Biochemist: The target is a putative quinol monooxygenase from Stappia: MTARPVPAPSPIPVEAPLPYTLVNIFTPTGGTADRLLDVQMQEMARMNEAAAEAGWLGNEVYWASDSSCLVVITRFTDAMAAANWRATPDFAAHLERIAPLIARVDSIPVELIASHSAQRG

The starting minibinder is: HRRFIEFLLRFLELLRDFIRRLREDGASEDEIRRGARVFFQMQDDALAVPAEEDGSDESDDLVELFLENRGGLFTEDQVDEIIDEVLDA

The predicted pose of the binder on its target:
Amino acid sequence: MTARPVPAPSPIPVEAPLPYTLVNIFTPTGGTADRLLDVQMQEMARMNEAAAEAGWLGNEVYWASDSSCLVVITRFTDAMAAANWRATPDFAAHLERIAPLIARVDSIPVELIASHSAQRG
Amino acid sequence: HRRFIEFLLRFLELLRDFIRRLREDGASEDEIRRGARVFFQMQDDALAVPAEEDGSDESDDLVELFLENRGGLFTEDQVDEIIDEVLDA
Repeated sequence: MTARPVPAPSPIPVEAPLPYTLVNIFTPTGGTADRLLDVQMQEMARMNEAAAEAGWLGNEVYWASDSSCLVVITRFTDAMAAANWRATPDFAAHLERIAPLIARVDSIPVELIASHSAQRG
Repeated sequence: HRRFIEFLLRFLELLRDFIRRLREDGASEDEIRRGARVFFQMQDDALAVPAEEDGSDESDDLVELFLENRGGLFTEDQVDEIIDEVLDA
């Protein structure tokens, strides 16, 4: 019979509220990919404090490996915080700067279903 | 008490301001329409009208277009119709 010690607690608390997560996929207009990234970086620097006060938790920014789109994964404390932030003049100004560089945006709210980690030593 | 309608009216005000600024900057009609679509699509999930929302007190015709799509995401044709109404204002 096994009398082995109980495994250490999970490193991720199951009971913590899950963030509201949006995946934004930006397809740049022709020739604007580098400019879009530059503007995205400048805008995050400009908006960071105000967005954080509104419940923005951060983002992760990726190029597709073929450079076809910029993928931004953004998290908020909840869906209402996300909606409220996006209805601010600061966010509207952000869109004014990036929209001319974007041919299409796909904005996809996602839900964490599972998180798998490699556990081999 | 009408939290969704208040949000919607604020969104429409910001969208109109966004379009006005694009016009002041000399954007073409195609650029304005594309920008408005991006502005809308960046908030698509928040603009879906709750199925139980009662908007009967709202007199804004543009709000009525949103209420016609109760409980669902907007098609591209519906987005274009909303943008057309905003551009006419």

Structural biologist: Every structure and binding outcome here is predicted by computer, not measured.

Biochemist: Take the binder's glycine 35 to glutamine and glutamine 41 to asparagine. Gly35 grazes the target's Ala99, and Gln41 its Val105 and Ser107. Is this mutant stronger or weaker?

Structural biologist: Predicted stronger, so it becomes the baseline. Gln35, on the binder's second helix, rests against the target's Ala99 and Pro100, while Asn41 stays marginal. Filling the space beside glycine plausibly helps, though neither substitution is isolated.

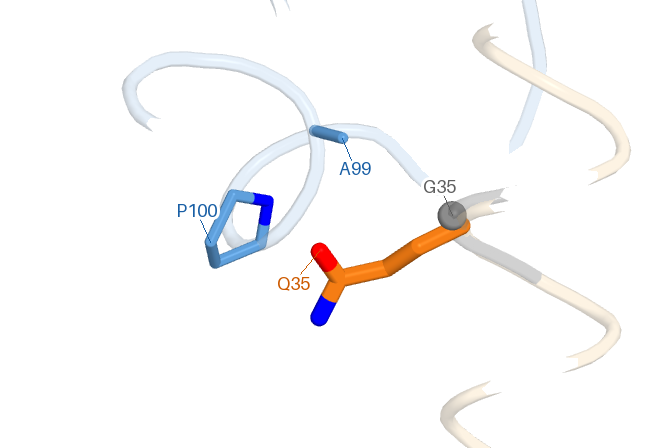
Glycine 35 to glutamine beside Ala99 and Pro100, with the old side chain gray, the new orange and target residues blue. These views use one predicted model apiece and draw its polar contacts as dashes; the description keeps to bonds found in a majority of the models.

Biochemist: Assess arginine 34 to lysine with methionine 42 to phenylalanine. Arg34 hydrogen-bonds to the target backbone at Ala99, Pro100 and Ile102; Met42 nestles among the target's Asn24, Phe26, Phe91, Leu95 and Val105.

Structural biologist: Likely to lose much affinity. Lys34 holds no lasting contact, and Phe42 trades the target's Asn24 and Val105 for Ile98. Lysine lacks arginine's spread of donors, and a rigid ring may fit poorly; either could be responsible.

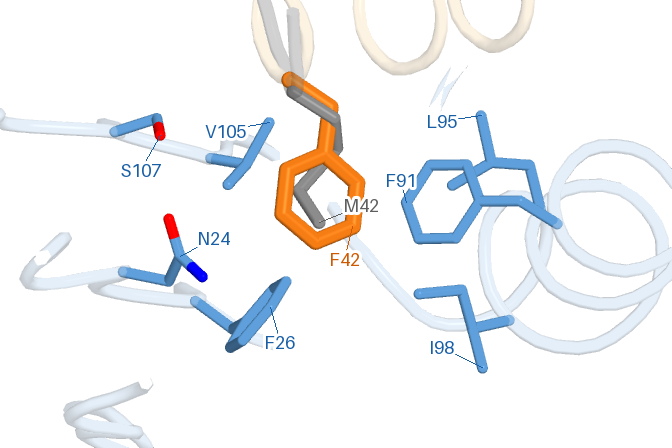
Methionine 42 to phenylalanine among target residues including Asn24, Phe26, Leu95 and Ile98.

Biochemist: Does phenylalanine 7 to tyrosine with proline 50 to valine reduce affinity? Phe7, on the first helix, lies against the target's Ala83 and Ala87; Pro50 has no steady partner.

Structural biologist: No, predicted affinity increases, and both carry forward. Tyr7 adds a hydrogen bond to the target's Ala83 backbone, while the binder's Val49, Val50 and Glu53 gather around target Met80. Removing proline may regularize the second helix, but the hydroxyl could also contribute.

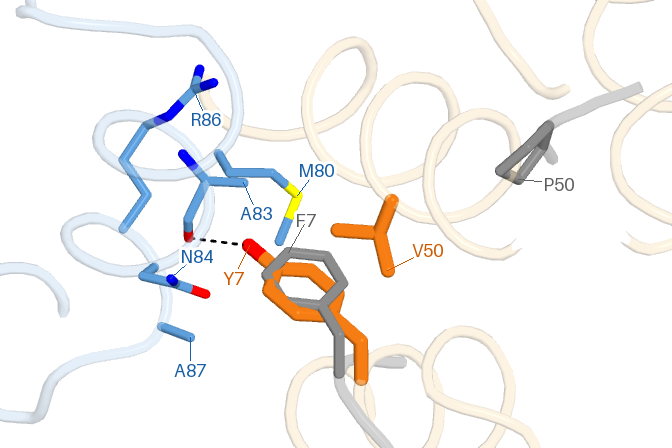
Phenylalanine 7 to tyrosine and proline 50 to valine near the target's Met80, Ala83 and Ala87.

Biochemist: What's the verdict on alanine 46 to lysine with glutamate 53 to aspartate? The originals touch the target's Ala83 and Met80, respectively.

Structural biologist: Unfavorable: much weaker predicted binding. Lys46 only brushes the target's Ser107, and Asp53 leaves Met80. I suspect a long, charged chain cannot fit where alanine sits.

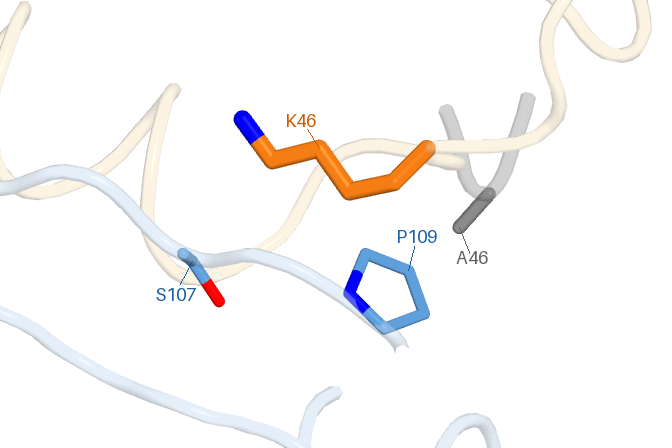
Alanine 46 to lysine near the target's Ser107 and Pro109, with the old binder overlaid on the new pose.

Biochemist: Now tyrosine 7, phenylalanine 18 and methionine 42 each to leucine. Tyr7 covers the target's Ala83 and Ala87, Phe18 its Leu95 and Glu96, and Met42 the pocket around Phe26. Less or more avid?

Structural biologist: Far less avid, in the prediction. Leu7 and Leu18 hardly reach the target, and Leu42 loses its Asn24. Leucine probably offers too little reach, though the blame cannot be apportioned.

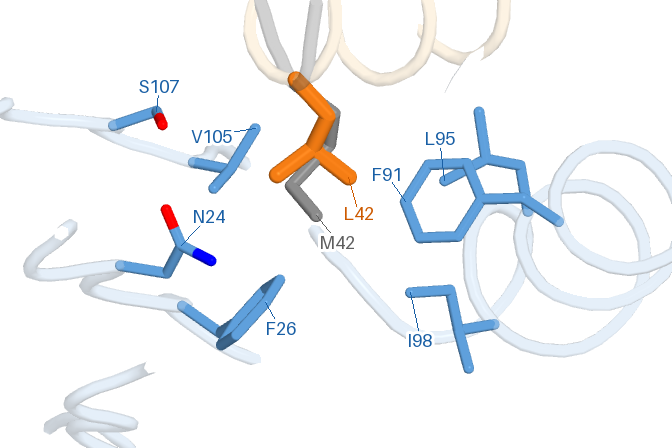
Methionine 42 to leucine near the target's Asn24, Phe26, Leu95 and Val105.

Biochemist: Valine 49 to isoleucine? Val49 meets the target's Tyr20, Ala79 and Met80. Stronger or weaker?

Structural biologist: Neither; it is predicted about on par, so valine stays. Isoleucine also reaches the target's Ala83, suggesting room for another carbon but little reward.

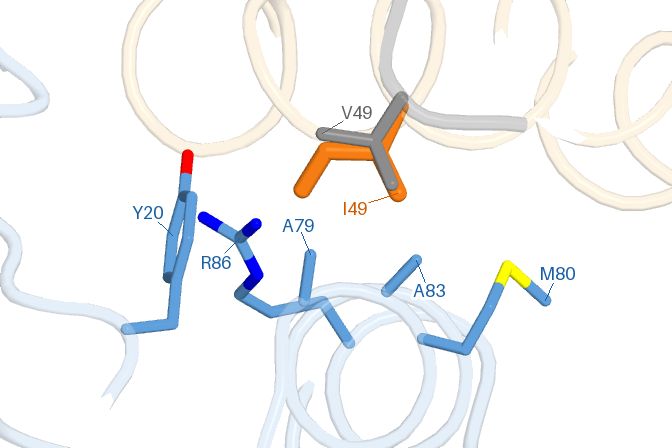
Valine 49 to isoleucine beside the target's Tyr20, Ala79, Met80 and Ala83.

Biochemist: Assess glutamine 35 to phenylalanine with aspartate 45 to valine. Gln35 lies on the target's Ala99 and Pro100. Asp45 forms a salt bridge with its Arg86, hydrogen-bonds to Tyr20 and touches Pro109.

Structural biologist: Likely to lose affinity heavily. Phe35 keeps the same partners, whereas Val45 touches the target's Ser107 and Pro109 but cannot replace either polar interaction. The missing carboxylate is the likelier cause.

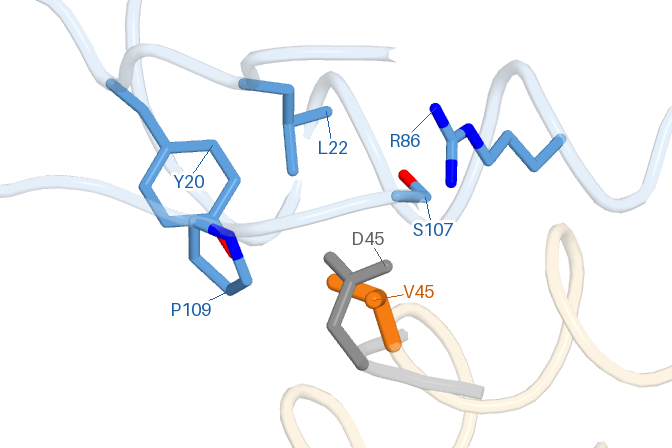
Aspartate 45 to valine near the target's Tyr20, Arg86, Ser107 and Pro109.

Biochemist: Does glutamate 53 to alanine reduce affinity? Glu53 leans on the target's Met80.

Structural biologist: No, predicted affinity seems steady, and the baseline stands. Ala53 scarcely reaches that methionine, so the contact looks dispensable. That points toward Lys46 in the earlier lysine-aspartate mutant.

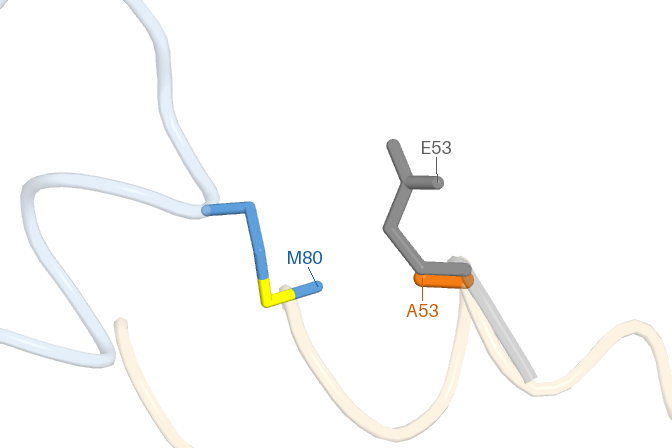
Glutamate 53 to alanine beside the target's Met80.

Biochemist: Your verdict on glutamine 43 to phenylalanine, alanine 46 to serine and glutamate 53 to phenylalanine? Gln43 contacts the target's Arg86 and Phe91, Ala46 its Ala83, and Glu53 its Met80.

Structural biologist: Unfavorable: far weaker modelled binding, in a different pose. Phe43 meets the target's Leu95, Ser46 bonds to its Arg86 backbone and touches Ala92, and Phe53 finds no stable partner. Added bulk or polarity may disrupt the original fit.

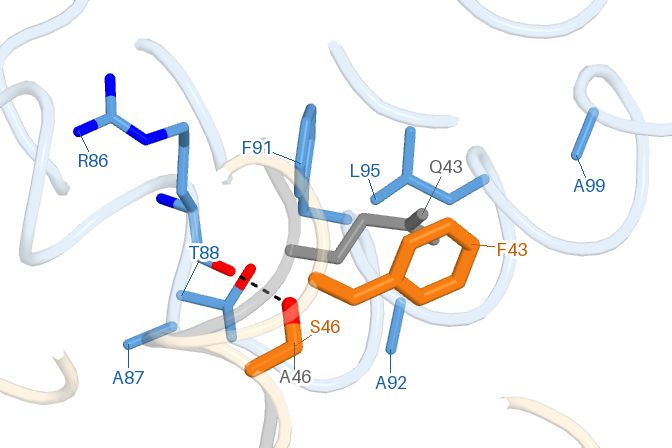
Alanine 46 to serine and glutamine 43 to phenylalanine near the target's Arg86, Ala92 and Leu95, with the old binder overlaid on the new pose.

Biochemist: Consider tyrosine 7 to phenylalanine, arginine 34 to lysine and alanine 46 to leucine. Tyr7 and Ala46 both meet the target's Ala83, and Arg34 grips its backbone around Pro100. Less or more avid?

Structural biologist: Predicted far less avid, with no reliable placement from which to read contacts. Phenylalanine works at 7 in the starting design, so I suspect lost hydrogen bonds at 34, crowding at 46, or both.

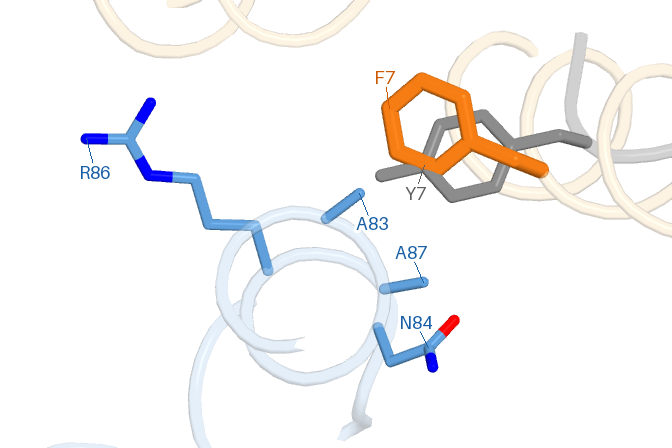
Tyrosine 7 to phenylalanine near the target's Ala83, Asn84 and Ala87.

Biochemist: Glutamine 43 to histidine, alone? Gln43 sits against the target's Arg86 and Phe91. Stronger or weaker?

Structural biologist: Predicted stronger, making this the baseline. His43 keeps both partners and hydrogen-bonds to the Arg86 backbone. Glutamine makes that bond in some weaker mutants too, so the compact ring's fit may matter more.

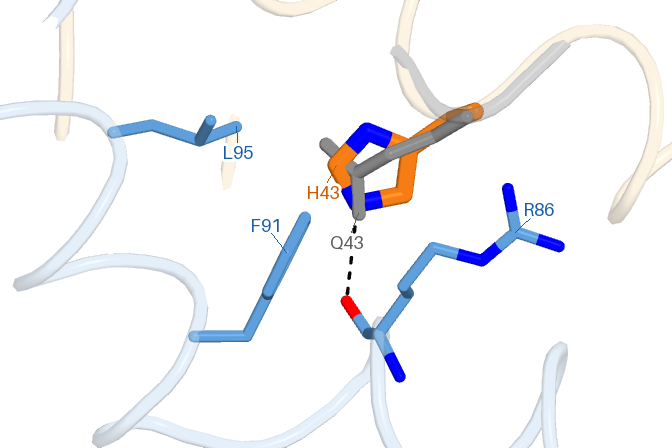
Glutamine 43 to histidine beside the target's Arg86, Phe91 and Leu95.

Biochemist: Assess leucine 14 to phenylalanine with aspartate 25 to glutamate, both on the first helix. Leu14 touches the target's Ala87; Asp25 has no regular contact.

Structural biologist: Likely neither gain nor loss, so neither is kept. Phe14 spreads across the target's Ala87, Thr88, Pro89 and Ala92, while Glu25 stays uninvolved. The binder's Tyr7 and His43 lose hydrogen bonds and Phe18 shifts, perhaps offsetting that coverage.

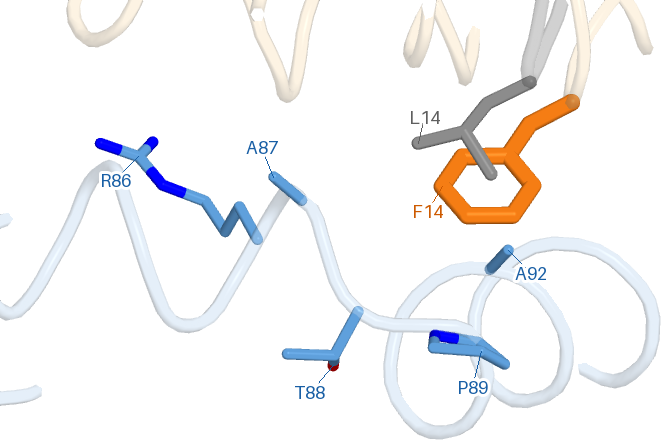
Leucine 14 to phenylalanine against the target's Ala87, Thr88, Pro89 and Ala92.

Biochemist: Does aspartate 17 to arginine with valine 49 to isoleucine reduce affinity? Asp17 has no steady partner; Val49 meets the target's Tyr20, Ala79 and Met80.

Structural biologist: No, computed affinity holds, and the baseline is unchanged. Ile49 again adds the target's Ala83. Arg17 engages nothing consistently, which probably makes the charge reversal harmless.

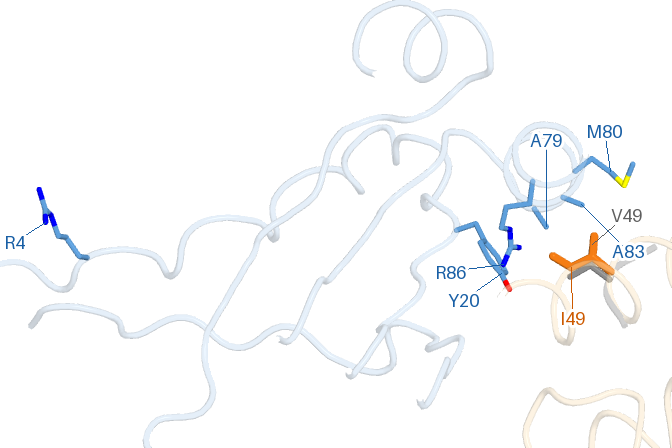
Valine 49 to isoleucine near the target's Tyr20, Ala79, Met80 and Ala83.

Biochemist: What's the verdict on methionine 42 to glycine? Met42 reaches the target's Asn24, Phe26, Phe91, Leu95 and Val105.

Structural biologist: Unfavorable: much weaker predicted binding. Only the binder's backbone hydrogen bond to target Arg86 survives there. This single substitution suggests the largely hydrophobic pocket needs filling, although glycine may also loosen the helix.

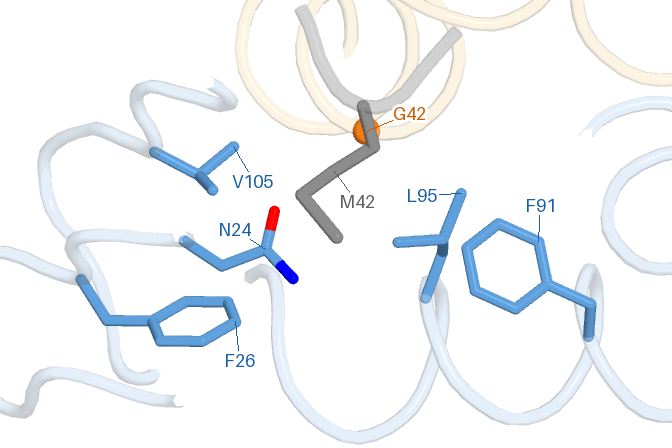
Methionine 42 to glycine among the target's Asn24, Phe26, Phe91, Leu95 and Val105.

Biochemist: And leucine 14 to phenylalanine by itself, replacing the leucine on the target's Ala87? Less or more avid?

Structural biologist: About equally avid by prediction, so leucine stays. The ring again covers the target's Ala87 through Ala92, while the binder's Phe18 moves from Leu95 toward Ala99. The packing seems rearranged without net benefit.

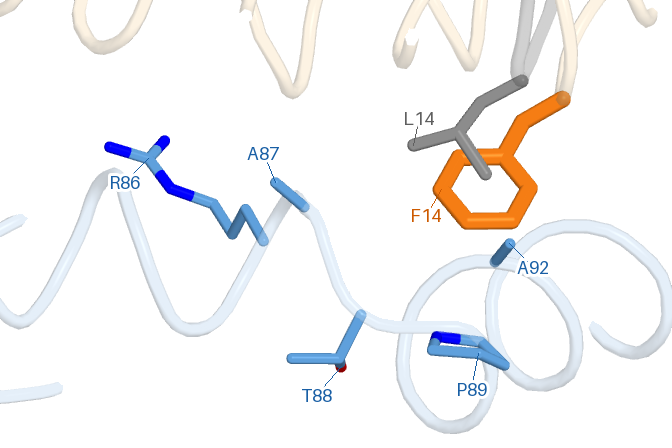
Leucine 14 to phenylalanine beside the target's Ala87, Thr88, Pro89 and Ala92.

Biochemist: Take isoleucine 5 to arginine, leucine 14 to phenylalanine and aspartate 57 to glutamate. Leu14 rests on the target's Ala87; Ile5 and Asp57, on the first and third helices, lack steady contacts. Stronger or weaker?

Structural biologist: Predicted stronger, and all three are kept. Phe14 covers the same patch as before, while Arg5 and Glu57 stay off the target. Since Phe14 alone is neutral, the contacts don't explain this; an effect on the binder's own helices is possible.

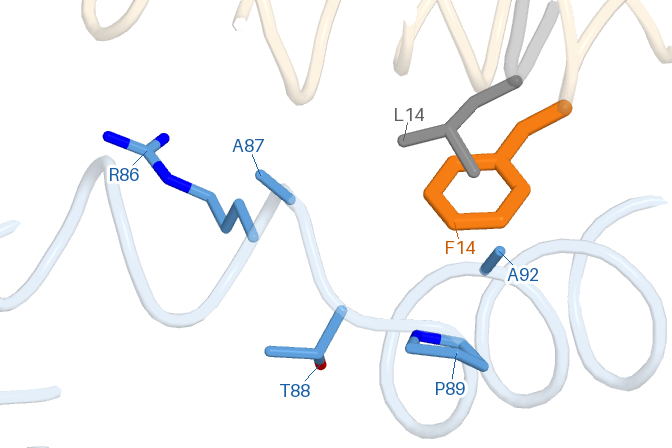
Leucine 14 to phenylalanine over the target's Ala87, Thr88, Pro89 and Ala92.

Biochemist: Which design is best overall?

Structural biologist: That one, with a confidently modelled interface and far stronger predicted binding than the start: HRRFREYLLRFLEFLRDFIRRLREDGASEDEIRRQARVFFNMHDDALAVVAEEDGSEESDDLVELFLENRGGLFTEDQVDEIIDEVLDA

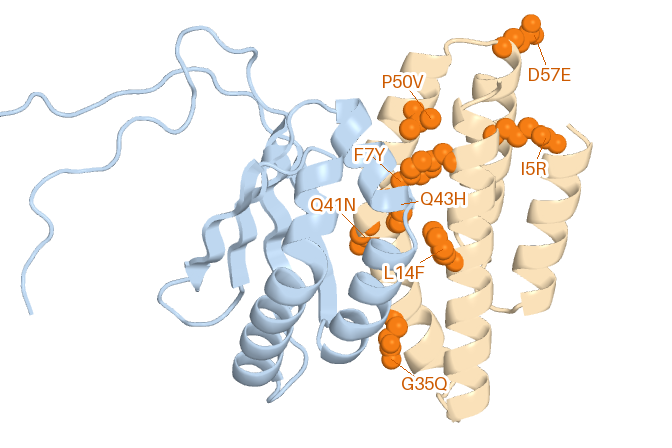
The final complex, with the target pale blue, the binder pale orange and side chains differing from the start as orange spheres.

Biochemist: So what does this target want?

Structural biologist: The predictions favor a second helix that puts methionine at 42 into the target's Phe26 pocket, aspartate at 45 beside its Arg86 and Tyr20, and arginine at 34 along its backbone near Pro100. They favor small alanine at 46, histidine at 43, glutamine at 35 and valine at 50, with aromatics at 7 and 18 on the first helix. Position 14 accepts leucine or phenylalanine, 49 valine or isoleucine, and 53 glutamate or alanine.

They argue against emptying or reshaping position 42, enlarging 46, removing the charge at 45 and putting lysine at 34. Of those warnings, only glycine at 42 rests on a lone substitution; the others are inferred from combined mutants.